# A nanobody against a Methanosarcina ArsR-family transcriptional regulator

Target sequence (possibly one domain of the regulator): MKKYIFTAFAVGMMRSNLITILLSSEKRTNLLILLKEKPRTIEEINNELDTNSVAILPQLKKLKENGLVIQEKKIYKLSLLGKIIVRKMDSLVKAFRRLENDCK

Starting nanobody: QVQLQESGGGSVQAGGSLRLSCVASGSISEINTTDWYRQAPGKQRELVAGISSNGRTRYGDFVKGRFTISRDNAKNTVYLQMDSLKPEDTAVYYCAAAASTEDDYYYVYWGHGTQVTVSS

Predicted starting complex, target first:
């Protein structure tokens, strides 16, 4: 019981660092939100985010390395973990947008 | 496996023009995009212009119509025509490409850079 609870605290701290890393890049956040809707090619990503492959491929690589995105041939999609993370982030992002609009 | 070679850099007076060239060679299955980036001392690398395989182009906000990117598929070369140059444009200009070689995966390749110096 106590050892299991301590391990849960350590995992919680690691998740806090992951959220900070994700929120530190607007491009990575926008990628995750975009891929929530459907799997996409690099061309679709570039068009929707007004970016290019040289700029976005490093961000996709970081998301793949952290287990949030998987790539099947030329198609990028959220992993199971990625879907869970984006669902929680989506609620947070919506809350921040409301705060920004109220403060204008 | 993929090599990018820049050329056409040099020194020019403000208001002048330069044309940069980027030649891609090596084991290339597909080039998705080719871009020009620049980096001045103490600054982060920034996008100047990019061109996709379908002909779509992109420009950094600071370009404001002064630069034009184009591609010659017969020569496997991407050009950056730089007009109305300003001292602020002084930087090392890098060619970068997103390309595939043996699989469907795109990787980013960088050239070594070419110096552009614009004197007032």
């Amino acid at each position: 019981m106590k050892k299991y609870i301590f391990t849960a605290f350590a995992v919680g701290m690691m998740r806090s660092n992951l959220i900070t890393i994700l929120l530190s890049s607007e491009k990575r956040t926008n990628l995750l939100i975009l891929l929530k809707e459907k799997p996409r090619t690099i061309e679709e990503i570039n068009n929707e985010l007004d970016t290019n492959s040289v700029a976005i491929l490093p961000q996709l690589k970081k998301l793949k390395e952290n287990g949030l995105v998987i790539q099947e041939k030329k198609i990028y999609k959220l992993s199971l973990l990625g879907k869970i993370i984006v669902r929680k982030m989506d609620s947070l992002v919506k809350a921040f947008r409301r705060l920004e609009n109220d403060c204008k | 496996q993929v090599q990018l070679q820049e050329s056409g850099g040099g020194s020019v007076q403000a208001g002048g023009s330069l044309r940069l060239s980027c030649v891609a060679s090596g084991s290339i299955s597909e080039i998705n995009t080719t871009d020009w980036y620049r980096q001045a001392p103490g600054k982060q690398r920034e996008l100047v212009a990019g061109i996709s395989s379908n002909g779509r182009t992109r420009y950094g906000d600071f370009v404001k119509g002064r630069f034009t990117i184009s591609r010659d598929n017969a020569k496997n070369t991407v050009y950056l025509q730089m007009d109305s140059l300003k001292p602020e444009d002084t930087a090392v200009y890098y060619c970068a490409a997103a390309a595939s070689t043996e699989d469907d995966y795109y990787y980013v390749y960088w050239g070594h850079g070419t110096q552009v110096t614009v004197s007032s």

All structures and binding outcomes here come from computational prediction, and none from an assay. Residues are numbered sequentially along each chain, not by an antibody scheme.

The site centres on a target helix bearing Ser53, Val54 and Leu57. The nanobody's Asp35, Tyr37, Ala96, Val108 and Trp110 gather around target Val54, while its CDR1 and CDR3 reach a target loop bearing Lys73 and Lys74. Each candidate is made by mutating the template, the best nanobody so far.

## CDR1, CDR2 and neighbouring CDR3 positions

Candidate 1 combines p.Glu30Tyr, p.Asp35Ser and p.Tyr105Ile, and is a poorer predicted binder than the starting template. In the template, Glu30 forms a salt bridge with target Lys74, Asp35 hydrogen-bonds to target Asn52, and Tyr105 lies against target Gln71 and Lys73. The candidate has no reliable placement, so the loss cannot be traced to any one mutation.

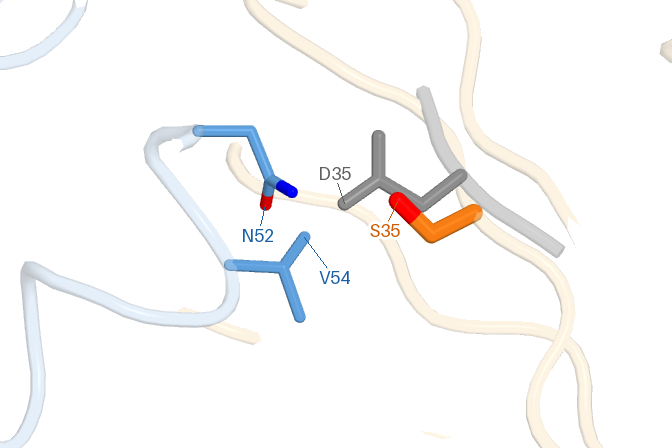
The p.Asp35Ser site is shown with the old side chain gray, the new one orange, and target Asn52 and Val54 blue. Throughout, dashed lines are the polar contacts of just the one model drawn; the text goes by what most predictions agree on, which may be fewer bonds.

Candidate 2, p.Arg58His in CDR2, leaves predicted binding about the same, and the template stays. Arginine forms a salt bridge and a backbone hydrogen bond with target Asp50 and touches target Thr51. Histidine instead rests on target Asn52, which loses its hydrogen bond to binder Asp35. The charge pair appears replaceable.

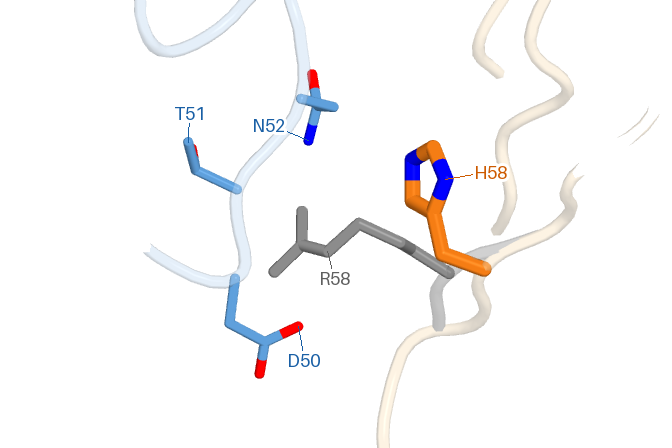
The p.Arg58His site is shown with target Asp50, Thr51 and Asn52.

Candidate 3, p.Thr33Met in CDR1, is predicted to impair binding. Threonine touches target Ser53, and the longer methionine also reaches target Asn52. The added contact does not explain the loss, though the position may have little room for bulk.

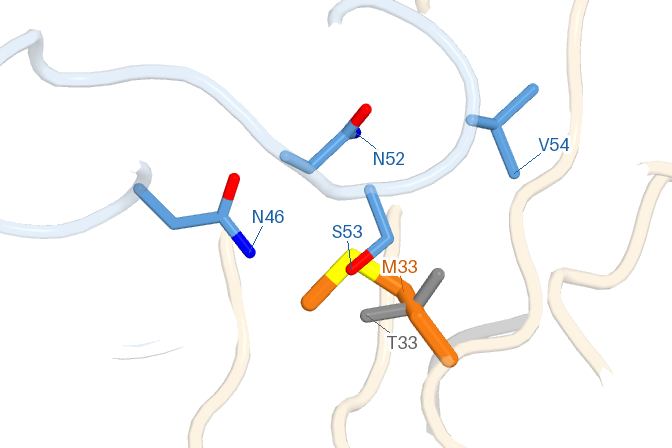
Target Asn46, Asn52, Ser53 and Val54 appear beside p.Thr33Met.

Candidate 4 pairs p.Arg58Lys with p.Ala98Ile and is a far poorer predicted binder. Its position on the target is uncertain. Lysine keeps the positive charge, whereas isoleucine adds branched bulk where CDR3's Ala98 meets target Ser53. Crowding there is plausible, but neither mutation is tested alone.

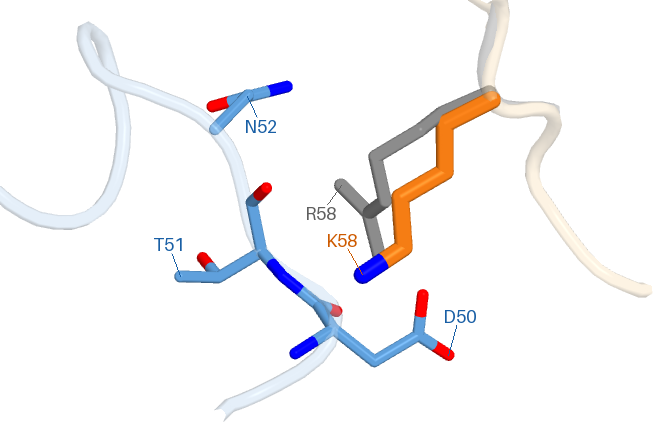
The p.Arg58Lys site is overlaid on the template's pose, with target Asp50, Thr51 and Asn52.

## CDR3 and the polar contacts around it

Candidate 5, with p.Asp104Tyr and p.Tyr107Asp, is predicted to improve binding and becomes the template. Tyr104 still lies along target Lys73 and Lys74 and adds a backbone hydrogen bond with target Gln71. Tyr107 has no consistent contact, while its replacement grazes target Leu57 and Lys61. Binder Arg58 also gains a hydrogen bond to the backbone of target Thr51. A ring may suit the lysines' hydrocarbon stems, and an acid may suit target Lys61, but the two effects are not separated.

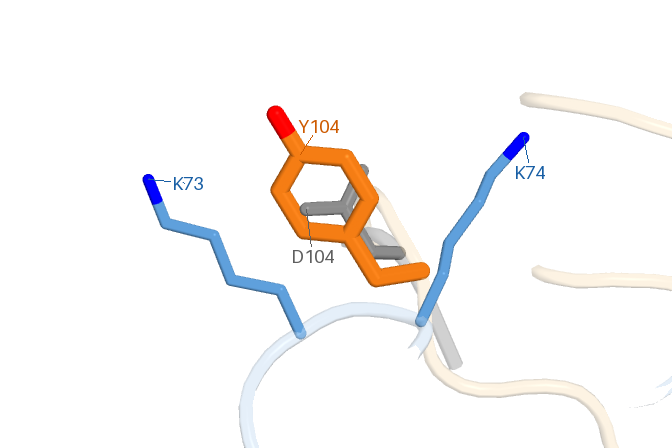
Target Lys73 and Lys74 appear beside p.Asp104Tyr.

Candidate 6 carries p.Glu30Trp, p.Ala98Asn and p.Asp107Ile, which together are predicted to impair binding severely. No dependable complex emerges. The mutations remove acids near target Lys74 and Lys61 and enlarge the side chain facing target Ser53, and any of these could contribute.

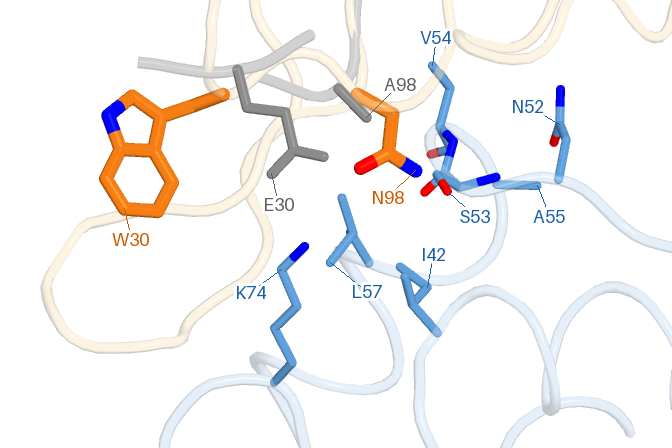
Mutations p.Ala98Asn and p.Glu30Trp are overlaid on the template's pose, with target residues including Ser53, Val54 and Lys74.

Candidate 7, p.Tyr105Arg, is a poorer predicted binder. Tyrosine rests on target Gln71, which arginine only brushes, and the salt bridge between binder Glu30 and target Lys74 disappears. Lost packing or added positive charge near a lysine-rich surface may be costly in this template.

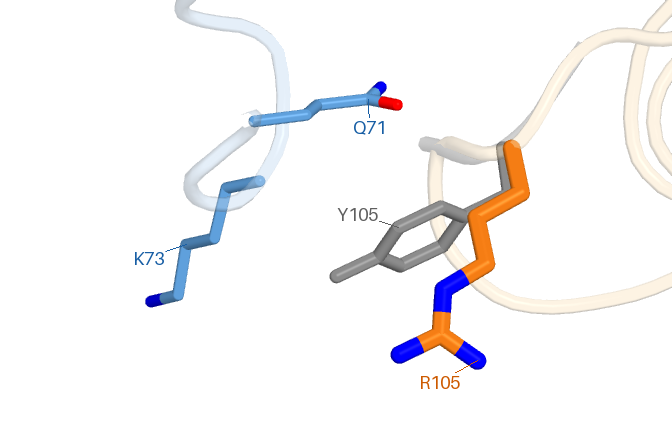
The p.Tyr105Arg site is shown with target Gln71 and Lys73.

With p.Asp35Gly alone, candidate 8 is a far poorer predicted binder. Glycine keeps neither the hydrogen bond to target Asn52 nor the packing against target Val54, and binder Glu30 again loses its salt bridge. This suggests that the aspartate helps position CDR1 as well as making its own contacts.

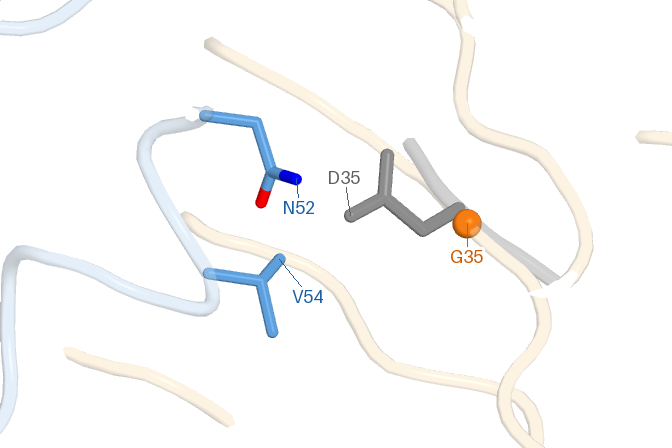
Target Asn52 and Val54 appear beside p.Asp35Gly.

Candidate 9 combines p.Arg58Leu, p.Tyr104Ala and p.Tyr105Ala, and is predicted to impair binding. Leu58 exchanges the hydrogen bond to target Thr51 for contact with target Asn52. Ala104 has no steady partner, and Ala105 scarcely reaches target Gln71. Removing both CDR3 rings is a likely cost, although leucine's share is unknown.

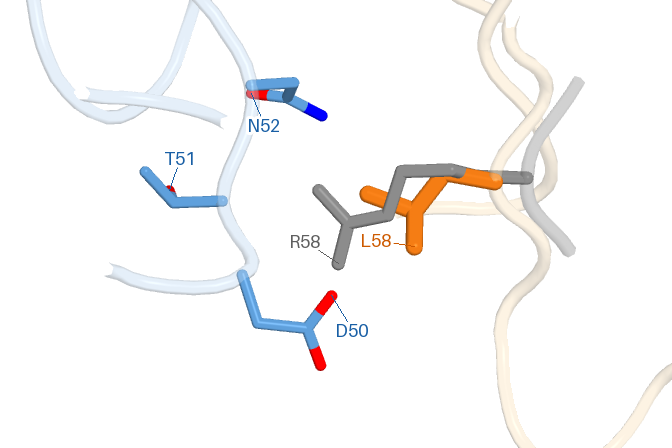
The p.Arg58Leu site is shown with target Asp50, Thr51 and Asn52.

Mutations p.Ala97Phe, p.Tyr104Asn and p.Asp107Trp make candidate 10 a much poorer predicted binder. Asn104 loses the tyrosine's contacts with target Gln71, Lys73 and Lys74. The new rings seem to offer little in return, since Phe97 only grazes target Val54, as alanine does, and Trp107 only grazes target Lys61.

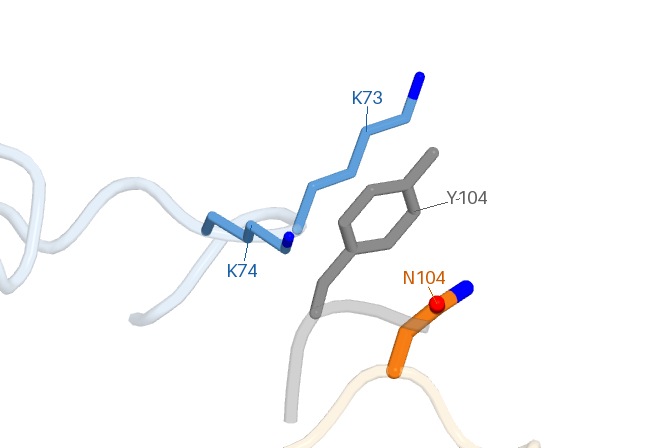
Target Lys73 and Lys74 appear beside p.Tyr104Asn.

In candidate 11, p.Tyr104Trp and p.Tyr106Ile are predicted to impair binding. Trp104 still covers both target lysines but lacks the backbone hydrogen bond with target Gln71. Ile106 keeps target Leu57 but loses target Ile42, suggesting that it is too short to span them. Either loss could matter.

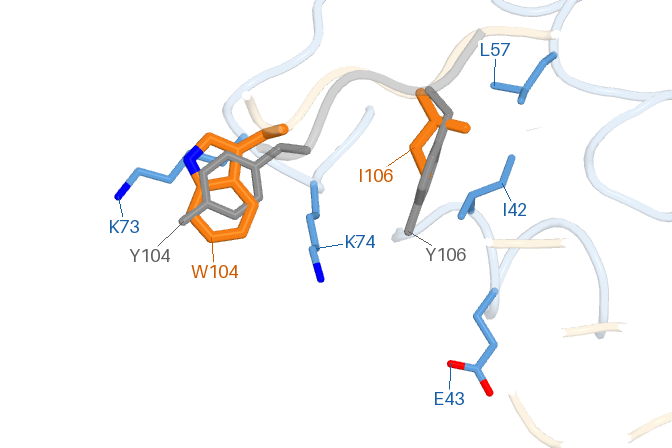
Mutations p.Tyr104Trp and p.Tyr106Ile are shown with target Ile42, Glu43, Leu57, Lys73 and Lys74.

## Around target Asn52, Ser53 and Val54

Candidate 12, p.Arg58Tyr, is a better predicted binder and becomes the template. Arginine's contacts with target Thr51 give way to a ring resting on target Asn52, which loses its hydrogen bond to binder Asp35. Histidine reaches the same residue without a gain, so the benefit may depend on tyrosine's broader ring.

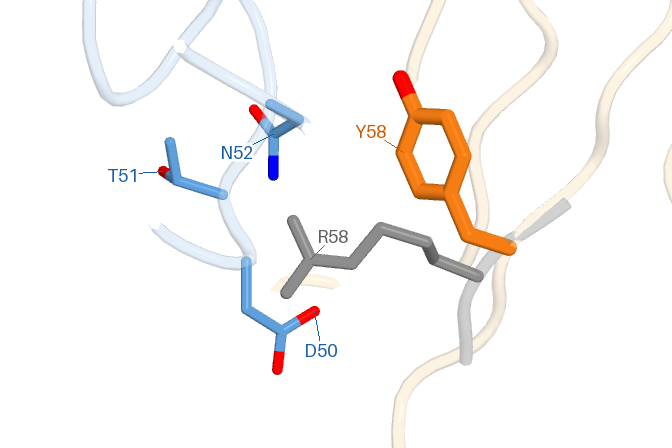
The p.Arg58Tyr site is shown with target Asp50, Thr51 and Asn52.

Candidate 13 joins p.Thr33His to p.Asp107Ile and is a far poorer predicted binder. It cannot be placed with confidence. In the template, Thr33 lightly touches target Ser53 and Val54, and Asp107 lightly touches target Leu57 and Lys61. Such faint contacts explain little, though bulk at binder position 33 or the lost charge may be responsible.

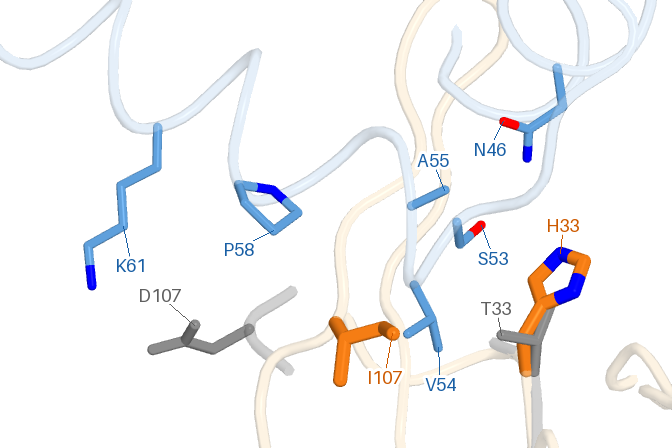
Mutations p.Thr33His and p.Asp107Ile are overlaid on the template's pose, with target residues including Ser53, Val54 and Lys61.

Candidate 14, with p.Glu30Lys, p.Thr33Tyr and p.Ala97Val, is predicted to impair binding greatly. The charge reversal removes the salt bridge to target Lys74. Tyr33 presses on target Asn52 and Ser53, while Val97 stays marginal. Binder Ala98 gains contact with target Val54, but binder Asn32, Tyr106 and Trp110 lose target Glu43, Ile42 and Val54, respectively. The spread of changes suggests a shift across the interface.

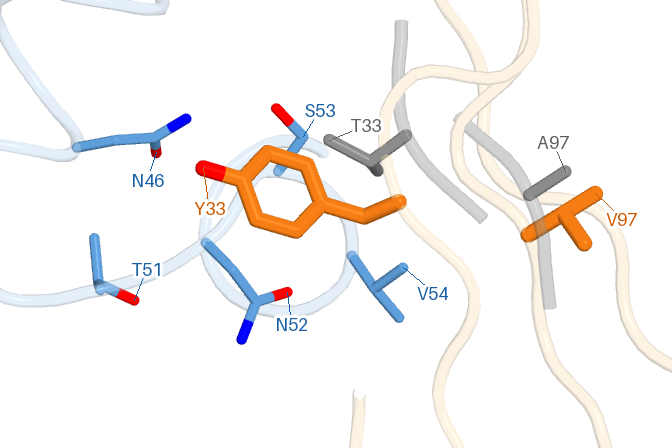
Mutations p.Thr33Tyr and p.Ala97Val are shown with target Asn46, Thr51, Asn52, Ser53 and Val54.

Candidate 15, with p.Thr33Ser, p.Tyr105Arg and p.Val108Asn, is predicted to improve binding and becomes the template. Ser33 keeps threonine's light touch. Asn108 gives up valine's contact with target Pro58 but stays against target Val54 and Leu57, and hydrogen-bonds to that valine's backbone. Binder Asp35 regains its bond to target Asn52. Arg105 trades packing against target Gln71 for a potentially repulsive position near target Lys64. Since this arginine alone is unfavorable in an earlier template, the new hydrogen bonds may outweigh it, but no candidate isolates the source of the gain.

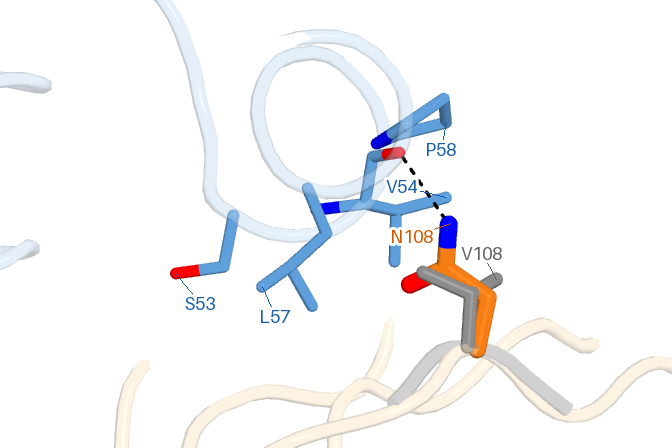
Target Ser53, Val54, Leu57 and Pro58 appear beside p.Val108Asn.

Candidate 16, p.Asp35Tyr, is a far poorer predicted binder. Tyrosine lies across target Asn52, Ser53 and Val54, exchanging the hydrogen bond to the asparagine for one to the serine's backbone. Target Ser53 also gains a bond to binder Ser33 but loses contact with binder Ala98. With glycine also unfavorable, binder position 35 appears to need aspartate's particular size and polarity.

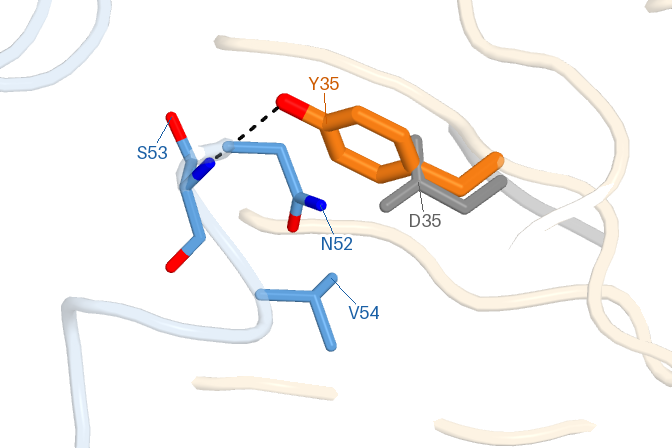
The p.Asp35Tyr site is shown with target Asn52, Ser53 and Val54.

## The whole interface

Candidate 15 is the best design, a far better predicted binder than the start, with a confidently modelled interface. It carries p.Thr33Ser, p.Arg58Tyr, p.Asp104Tyr, p.Tyr105Arg, p.Tyr107Asp and p.Val108Asn.

Final nanobody: QVQLQESGGGSVQAGGSLRLSCVASGSISEINSTDWYRQAPGKQRELVAGISSNGRTYYGDFVKGRFTISRDNAKNTVYLQMDSLKPEDTAVYYCAAAASTEDYRYDNYWGHGTQVTVSS

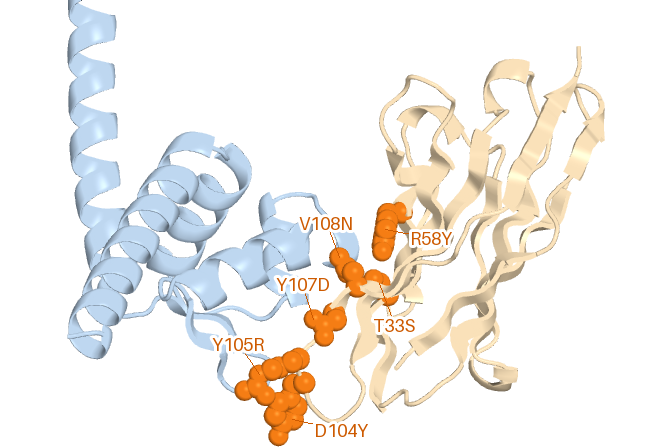
The final complex is shown with the target pale blue, the binder pale orange, and side chains that differ from the start as orange spheres.

The predictions favor a binder that encloses target Val54 with Tyr37, Ala96 and Trp110 and hydrogen-bonds to target Glu43 and Ser53 through Asn32, although none of these binder positions is varied. Single mutations give the clearest support to a short acid at binder position 35 and a tyrosine at 58, both facing target Asn52.

Combined mutations point more tentatively to an acid at binder position 30 for target Lys74, tyrosine at 104 along target Lys73 and Lys74, and tyrosine at 106 across target Ile42 and Leu57. They also favor an acid at 107 near target Lys61 and a small amide at 108 that can bond to the helix backbone. Binder Arg105 is tolerated in combination, with no evidence that it helps.

The predictions disfavor added bulk at binder positions 33, 35, 97 and 98, with the last two tested only alongside other mutations. They also disfavor removing the acids at 30, 35 and 107, or shortening the rings at 104 and 106. Near the target helix, a close fit appears to matter more than extra contacts.